The target is a STAS-like domain-containing protein from Burkholderiaceae.

Target sequence: MSAEALILSEVEMVRDDTAHAVTPPKGFYGTRSRAFEFRDQIEHLLDSEAQRIIIEFDGVSATQSFIDELLGVLIVHRGAETVRRLVFKGCSDDLKAIIGFVLNDRIEQLEDANAMRSRH

Starting nanobody sequence: EVQLVESGGGLVQAGGSLRLSCAASGFQIFLSVFGWYRQAPGKQRVVVASIAQFDRTDYPDSVKGRFTISRDNAKNTVYLQMNSLKPEDTAVYYCAKLRIRNPDNPDHWGQGTQVTVSS

Modelled complex:
Amino acid sequence: MSAEALILSEVEMVRDDTAHAVTPPKGFYGTRSRAFEFRDQIEHLLDSEAQRIIIEFDGVSATQSFIDELLGVLIVHRGAETVRRLVFKGCSDDLKAIIGFVLNDRIEQLEDANAMRSRH
Amino acid sequence: EVQLVESGGGLVQAGGSLRLSCAASGFQIFLSVFGWYRQAPGKQRVVVASIAQFDRTDYPDSVKGRFTISRDNAKNTVYLQMNSLKPEDTAVYYCAKLRIRNPDNPDHWGQGTQVTVSS
């Protein structure tokens, strides 16, 4: 069987640390405000001793705006290396594309800002 | 500093295979988008493969089914497997780090590696 979901954090297998999971209910998430409670949950776990935080996306579809508020704003606030602690499970192909775009776009933003500061 | 270094080029007979490597340093590849490009003598540099997040890949029809882009995040390296090579695949091959916001203008290029396919 192929490794059909090459997750950005390289975790594609079953995890036993569900106490460190954020699981939005199944459904469609279309706005930034829908992301606030889940980002708060992720940030709480990032401040804890949890090494990995699982975000369960099974049955979830979302707009770019929701994903940017959930993950894009997260990495702008905490740094791109934060992604290494995240595990994205159950993503549809469409959701993978949105997550990939949002994370890369915000990382480019952070890289550009750092390059400007280095010139001073 | 960001660097991309290609290797694995050479001379091969038509029908043969080569695997090119692009070793990255100065950044972690797992969040980046990459492309392989080639430039034949007197021609413009053209894309032959790209790889994005979650290993989503794309290829022009001229190489689809024969070329495969991949990456190994642990080795910080991007690969191009080239099978069923034809003389028209002869070119200098370049690895490039792409920008999502401006994909037609890659950030960084490697030095290139020559691939020559003899009949």
């Amino acid at each position: 069987m192929s490794a059909e979901a090459l997750i950005l954090s390289e975790v594609e297998m079953v995890r036993d640390d569900t106490a460190h999971a954020v699981t939005p209910p199944k459904g469609f998430y279309g706005t930034r405000s829908r992301a606030f409670e889940f980002r708060d949950q992720i940030e709480h776990l990032l401040d804890s001793e949890a090494q990995r935080i699982i975000i369960e996306f099974d049955g979830v579809s979302a707009t770019q705006s929701f994903i940017d508020e959930l993950l894009g704003v997260l990495i702008v606030h905490r740094g791109a290396e934060t992604v290494r602690r995240l595990v994205f499970k159950g993503c549809s192909d469409d959701l993978k594309a949105i997550i990939g775009f949002v994370l890369n776009d915000r990382i480019e933003q952070l890289e550009d800002a750092n390059a400007m500061r280095s010139r001073h | 500093e960001v660097q991309l270094v290609e290797s694995g080029g050479g001379l091969v007979q038509a029908g043969g295979s080569l695997r090119l490597s692009c070793a990255a340093s100065g950044f972690q590849i797992f969040l980046s988008v990459f492309g392989w490009y080639r430039q034949a003598p007197g021609k413009q540099r053209v894309v032959v493969a790209s790889i994005a997040q979650f290993d989503r890949t794309d290829y022009p029809d001229s190489v689809k089914g024969r070329f495969t882009i991949s990456r190994d995040n642990a080795k910080n390296t991007v690969y191009l497997q080239m099978n069923s090579l034809k003389p028209e695949d002869t070119a200098v091959y370049y690895c490039a780090k792409l920008r999502i916001r401006n994909p037609d203008n890659p950030d960084h290029w490697g030095q290139g590696t020559q691939v020559t396919v003899s009949s």

Nothing here is measured in a lab: the structures are computed, and each effect is judged from the predicted interface.

The first design carries p.Leu98Tyr/p.Arg99Tyr in the binder's CDR3 loop (numbering is sequential along each chain). Leu98 only grazes target Glu108, while Arg99 forms salt bridges with target Glu108 and Asp112. The pair is predicted to diminish binding, so the starting design stays. No reliable pose emerges, but removing a positive charge beside acidic residues is a plausible cost.

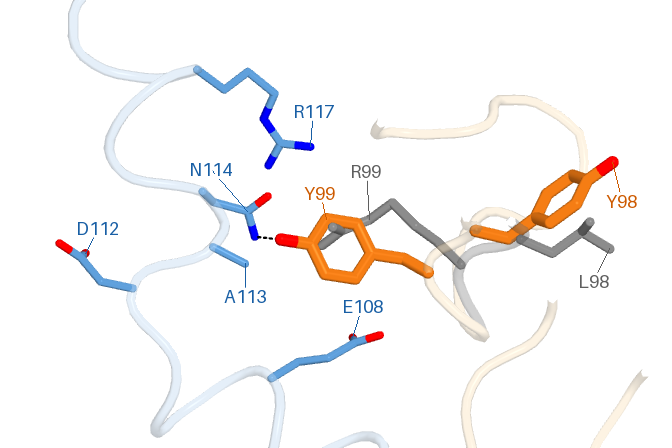
The p.Leu98Tyr/p.Arg99Tyr substitutions, with old side chains in gray, new ones in orange and target residues, including Glu108 and Asp112, in blue. Only one of the repeated predictions is pictured each time, with dashes for its possible hydrogen bonds; the description keeps to bonds found in a majority of the models.

In CDR2, p.Phe54Tyr adds a hydroxyl to a ring that rests against target Ile7, Phe88, Lys96 and Ile99. This design is expected to be a weaker binder than the start. Its placement is uncertain, though a polar group may be hard to accommodate in this largely hydrophobic patch.

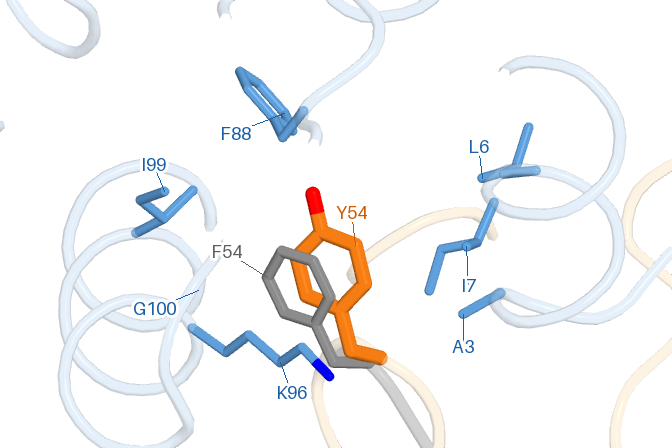
The p.Phe54Tyr substitution with target Ile7, Phe88, Lys96 and Ile99.

Also in CDR2, p.Arg56Ile replaces an arginine that just brushes target Ala97. The predicted effect is negative, and Arg56 is retained. With so little original contact and no dependable model of the new complex, the contacts do not explain this result.

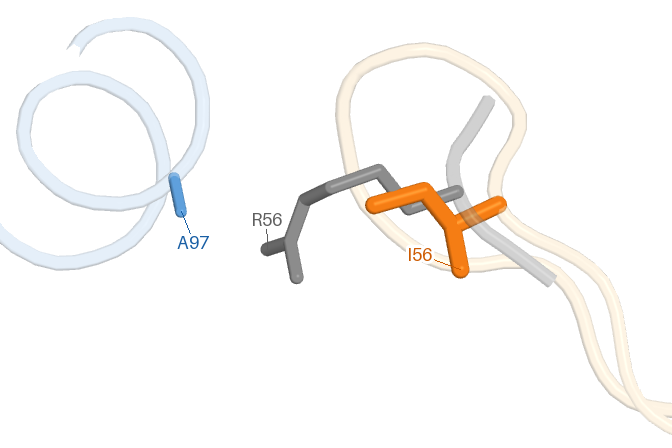
The p.Arg56Ile substitution beside target Ala97.

The next design combines CDR1 and CDR3 changes, p.Ile29Phe/p.Ile100Val. Ile29 has no stable contact with the target; Ile100 lies against target Phe101, Asn104 and Glu108, with a backbone hydrogen bond to Glu108. The pair is predicted to boost binding and becomes the best design so far.

Val100 keeps that bond and packs against target Phe101, Asn104 and Asp105, while Phe29 finds no steady partner. Binder Gln28 moves its hydrogen bond from target Arg84 to Glu81 and reaches Ala80, and binder Asp107 no longer sits near the like charge of target Glu111. A better overall seating may be responsible, but neither substitution can be credited alone.

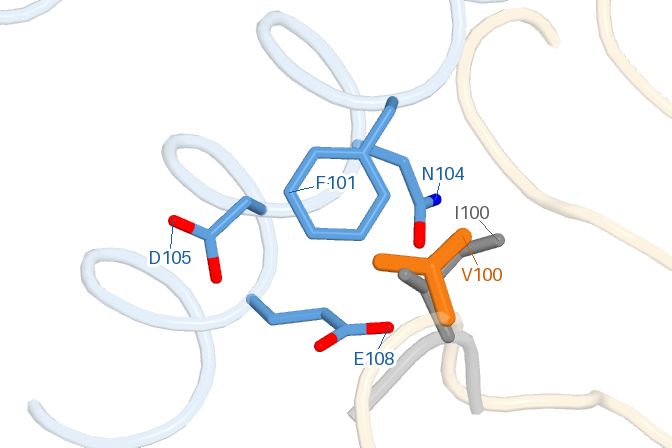
The p.Ile100Val substitution with target Phe101, Asn104, Asp105 and Glu108.

On this new background, p.Val100Phe enlarges the side chain facing target Phe101, Asn104 and Asp105. The result is expected to be a much weaker binder, so valine stays. The complex cannot be modelled with confidence, but the ring is probably too bulky for a position so close to the target's helix.

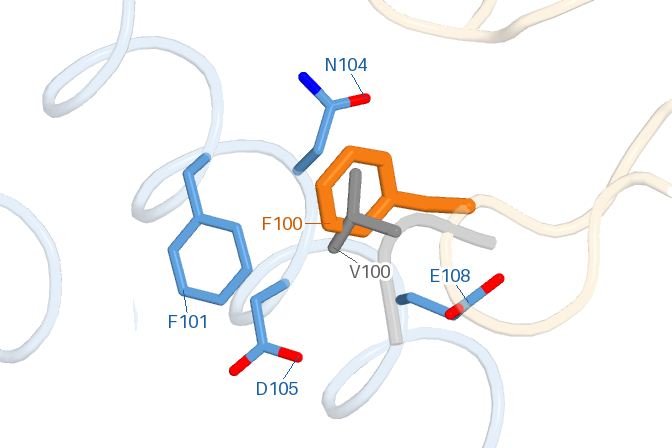
The p.Val100Phe substitution among target Phe101, Asn104, Asp105 and Glu108.

In CDR1, p.Gln28Phe replaces a glutamine that touches target Ala80 and Ile107 and hydrogen bonds to Glu81, with a backbone bond to Glu111. The predicted effect is positive, and Phe28 is carried forward. The ring spreads over target Ala80, Glu81, Arg84 and Ile107, and the backbone bond survives. Broader packing appears to outweigh the loss of both the Glu81 hydrogen bond and a salt bridge from binder Lys97 to target Glu111.

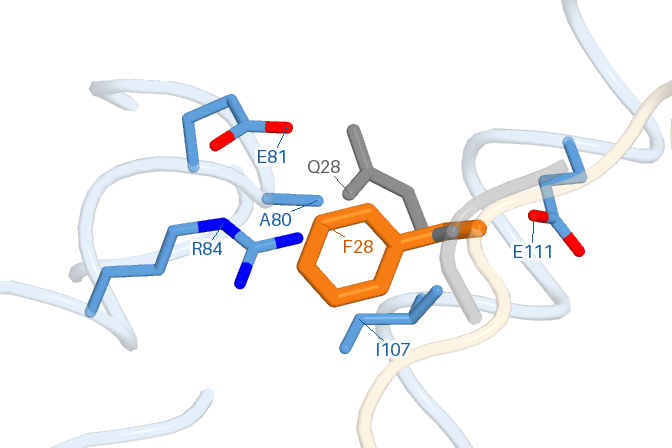
The p.Gln28Phe substitution with target Ala80, Glu81, Arg84, Ile107 and Glu111.

With p.Phe54Asp/p.Arg99Leu, CDR2 and CDR3 change together. In the best design so far, Phe54 contacts target Ala3, Ile7, Ile99 and Gly100, while Arg99 lies along target Glu108 and pairs with Asp112. The combination is predicted to diminish binding sharply and is dropped. There is no trustworthy pose; a charge in the hydrophobic patch and the removal of a salt bridge could each contribute.

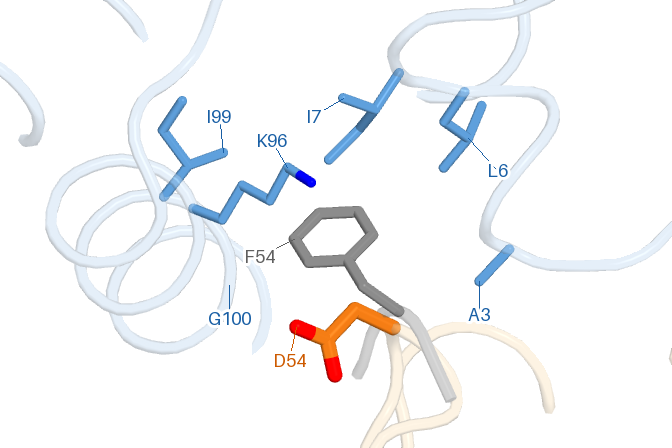
The p.Phe54Asp substitution, laid onto the earlier design's pose, with target Ala3, Ile7, Ile99 and Gly100.

The pair p.Phe28Leu/p.Phe30Glu exchanges two CDR1 rings. Phe28 covers target Ala80, Glu81, Arg84 and Ile107, and Phe30 leans on target Val83 and Arg84. The predicted effect is strongly negative. Leu28 touches target Ala80, Val83 and Ile107, while Glu30 meets target Leu6 and forms a salt bridge with Arg84. Binder Lys97 also regains its bridge to target Glu111. These charge pairs apparently cannot replace the lost packing, though each substitution's share is unknown.

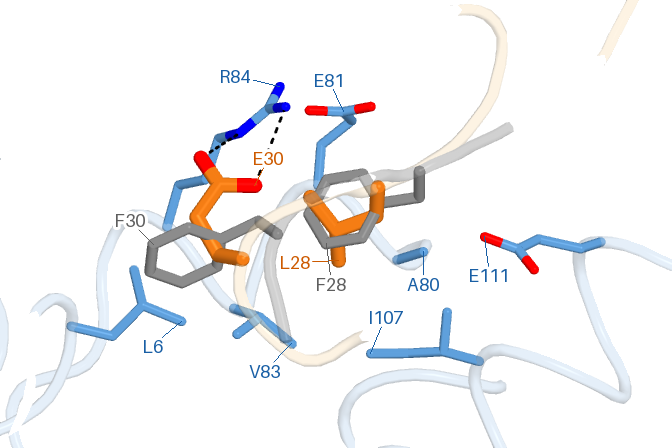
The p.Phe28Leu/p.Phe30Glu substitutions with target Leu6, Ala80, Val83, Arg84 and Ile107.

Further along CDR1, p.Ser32Asn lengthens a residue that hardly reaches target Asn104. This design is expected to be a weaker binder than the best design so far. Asn32 does gain a hydrogen bond to Asn104, but that may not repay the cost of fitting in a larger polar group and stripping away its water.

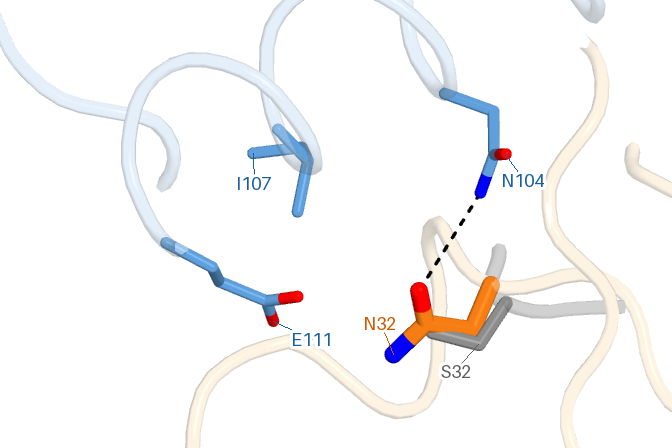
The p.Ser32Asn substitution near target Asn104, Ile107 and Glu111.

In CDR3, p.Arg99His changes the residue that packs against target Glu108 and forms a salt bridge with Asp112. It is predicted to diminish binding, and arginine stays. His99 still touches Glu108 and hydrogen bonds to it, but the Asp112 bridge is gone. Histidine is shorter and mostly neutral, which suggests that this acidic stretch prefers a long, positive side chain.

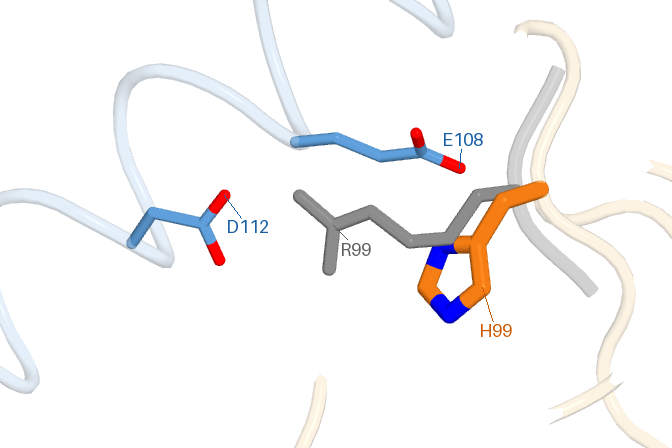
The p.Arg99His substitution with target Glu108 and Asp112.

The substitution p.Val100Phe is now made with Phe28 present, where valine still contacts target Phe101, Asn104 and Asp105. The predicted effect is large and negative. Phe100 keeps Phe101, Asn104 and the backbone bond to target Glu108, but loses Asp105. Elsewhere, binder Phe28 leaves target Arg84, and binder Phe30 and Leu31 meet target Leu8. The bulky ring seems to shift how the other loops sit.

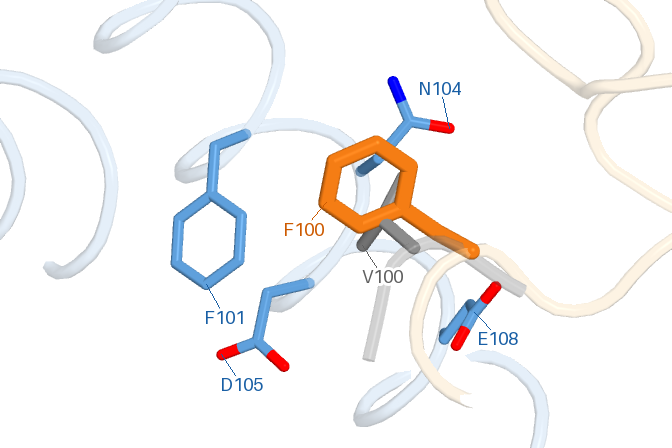
The p.Val100Phe substitution beside target Phe101, Asn104, Asp105 and Glu108.

Another design carries p.Leu31Thr/p.Phe54Asp. Leu31, in CDR1, nestles against target Val83 and Leu103 with a backbone hydrogen bond to Asn104, while Phe54 occupies the patch around target Ile7 and Ile99. It is expected to be a far weaker binder and is set aside. No convincing pose is found. Both substitutions put polar groups against hydrophobic surfaces, a likely penalty, but the effect of Thr31 alone is unknown.

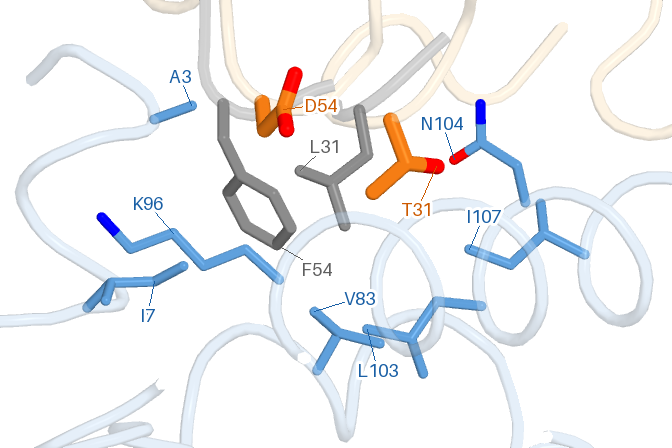
The p.Leu31Thr/p.Phe54Asp substitutions, laid onto the earlier design's pose, with target Ile7, Val83, Leu103 and Asn104.

With p.Phe54Leu, an aliphatic side chain replaces the ring that touches target Ala3, Ile7, Ile99 and Gly100. This is predicted to diminish binding greatly, so Phe54 remains. Leu54 contacts target Leu6 and Lys96 instead. Taken with the tyrosine result, this suggests that the site needs both the shape of a ring and an entirely nonpolar side chain.

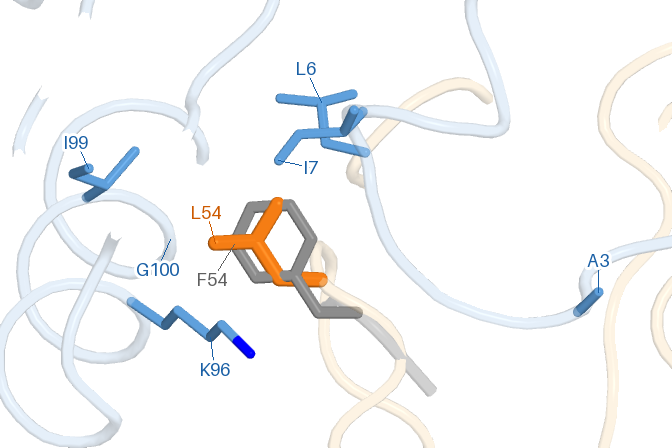
The p.Phe54Leu substitution with target Ala3, Leu6, Ile7, Lys96, Ile99 and Gly100.

The pair p.Phe28Asn/p.Arg99Tyr alters the ring lying over target Ala80, Glu81, Arg84 and Ile107, and the arginine paired with target Asp112. The predicted effect is negative. Asn28 hydrogen bonds to Glu81 and keeps Ile107 and the backbone bond to target Glu111, while Tyr99 only packs against target Glu108. Reduced packing and the missing salt bridge probably both matter, in line with the single substitutions at these positions.

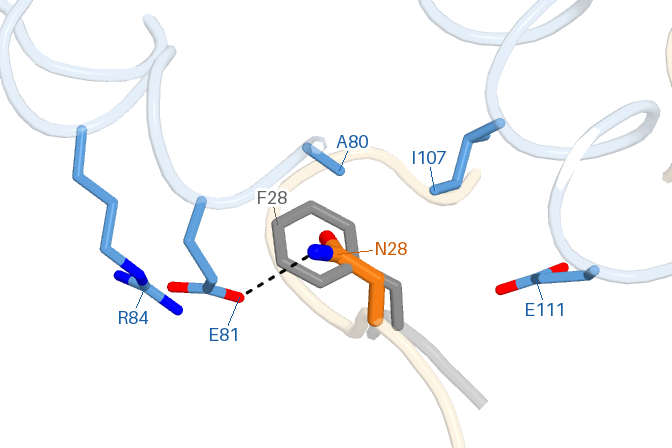
The p.Phe28Asn substitution with target Ala80, Glu81, Arg84, Ile107 and Glu111.

In CDR1, p.Phe30Ser removes the ring resting on target Val83 and Arg84. The design is expected to be a weaker binder and is not kept. Ser30 makes no lasting contact, and binder Phe54 loses touch with target Ile99. Serine is probably too small and polar to cover this surface.

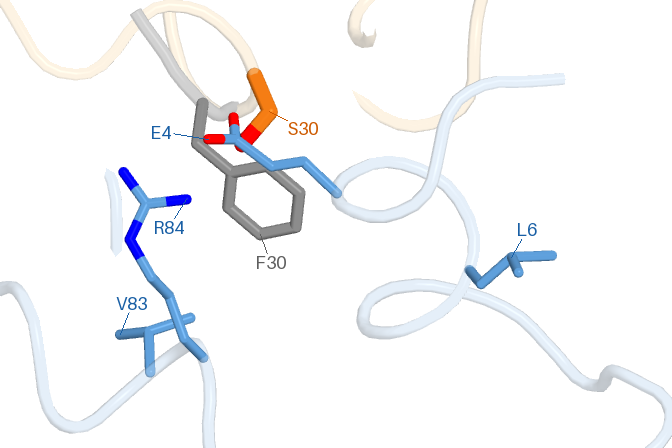
The p.Phe30Ser substitution near target Glu4, Leu6, Val83 and Arg84.

In CDR2, p.Gln53Ala shortens a glutamine that packs against target Gly100 and Asn104 and hydrogen bonds to the Gly100 backbone. The change is predicted to boost binding, giving a new best design so far. Ala53 only skims those residues, and nothing is gained elsewhere, so the contacts do not explain the improvement. Possibly a small side chain sits more easily against the helix than a long one that must be held still.

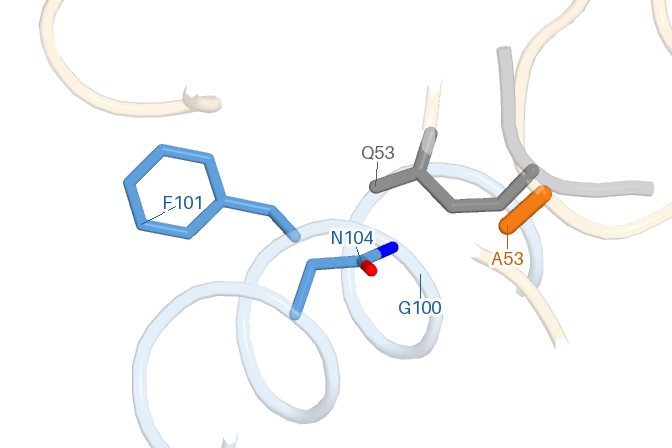
The p.Gln53Ala substitution with target Gly100, Phe101 and Asn104.

With Ala53 in place, p.Phe30Ile/p.Ser32Ala changes the ring on target Val83 and Arg84 and the serine in marginal contact with target Asn104. This design is expected to be a stronger binder, and both substitutions are kept. Ile30 packs against Arg84, Ala32 remains barely in reach of Asn104, and binder Phe28 now extends to Val83. Compact nonpolar residues may let CDR1 settle more closely, although the two effects cannot be separated.

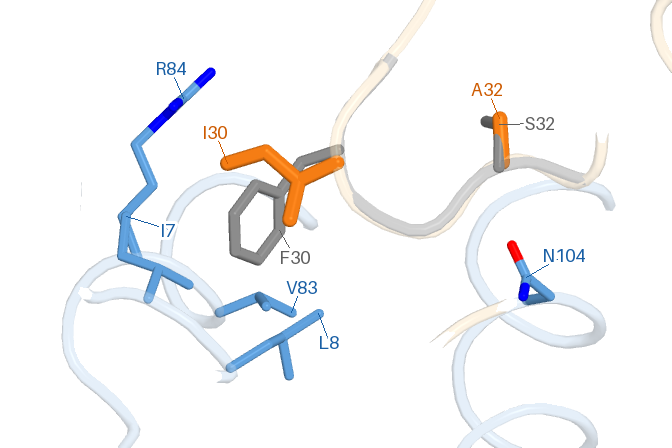
The p.Phe30Ile/p.Ser32Ala substitutions with target Val83, Arg84 and Asn104.

That design is the best overall. It carries p.Gln28Phe/p.Ile29Phe/p.Phe30Ile/p.Ser32Ala/p.Gln53Ala/p.Ile100Val, has a confidently modelled interface and is expected to be a much stronger binder than the start.

Final sequence: EVQLVESGGGLVQAGGSLRLSCAASGFFFILAVFGWYRQAPGKQRVVVASIAAFDRTDYPDSVKGRFTISRDNAKNTVYLQMNSLKPEDTAVYYCAKLRVRNPDNPDHWGQGTQVTVSS

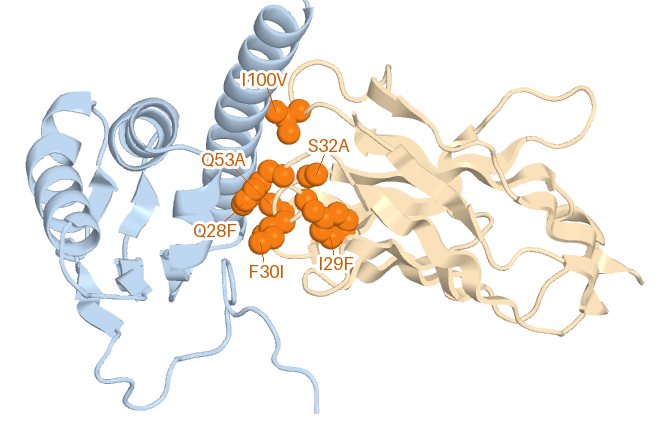
The whole final complex, with the target in pale blue, the binder in pale orange and side chains that differ from the start as orange spheres.

Against this target, the predictions favor nonpolar packing from CDR1 and CDR2, combined with positive charge from CDR3. Binder position 28 does best with phenylalanine, spanning target Ala80, Glu81, Val83, Arg84 and Ile107. Position 30 suits a sizeable hydrophobic residue against target Arg84, and Leu31 supplies packing against target Val83 and Leu103. At position 54, phenylalanine beats every alternative tried, ending up against target Phe88, Lys96 and Ile99.

In CDR3, the predictions favor Arg99 paired with target Asp112, and a compact residue such as valine at position 100. Binder Arg101, never varied, forms a salt bridge with target Asp105. Outside that loop, arginine is preferred to isoleucine at position 56 and alanine to glutamine at 53. Phe29, Ile30, Ala32 and Val100 each arrive as part of a pair, so their individual benefits remain uncertain.

The predictions argue against a bulky ring at binder position 100, a polar or smaller residue at 54, serine at 30, asparagine at 32 and loss of the charge at 99. They also discourage trading CDR1 packing for a new hydrogen bond or salt bridge, since the designs that make this exchange are expected to be weaker binders.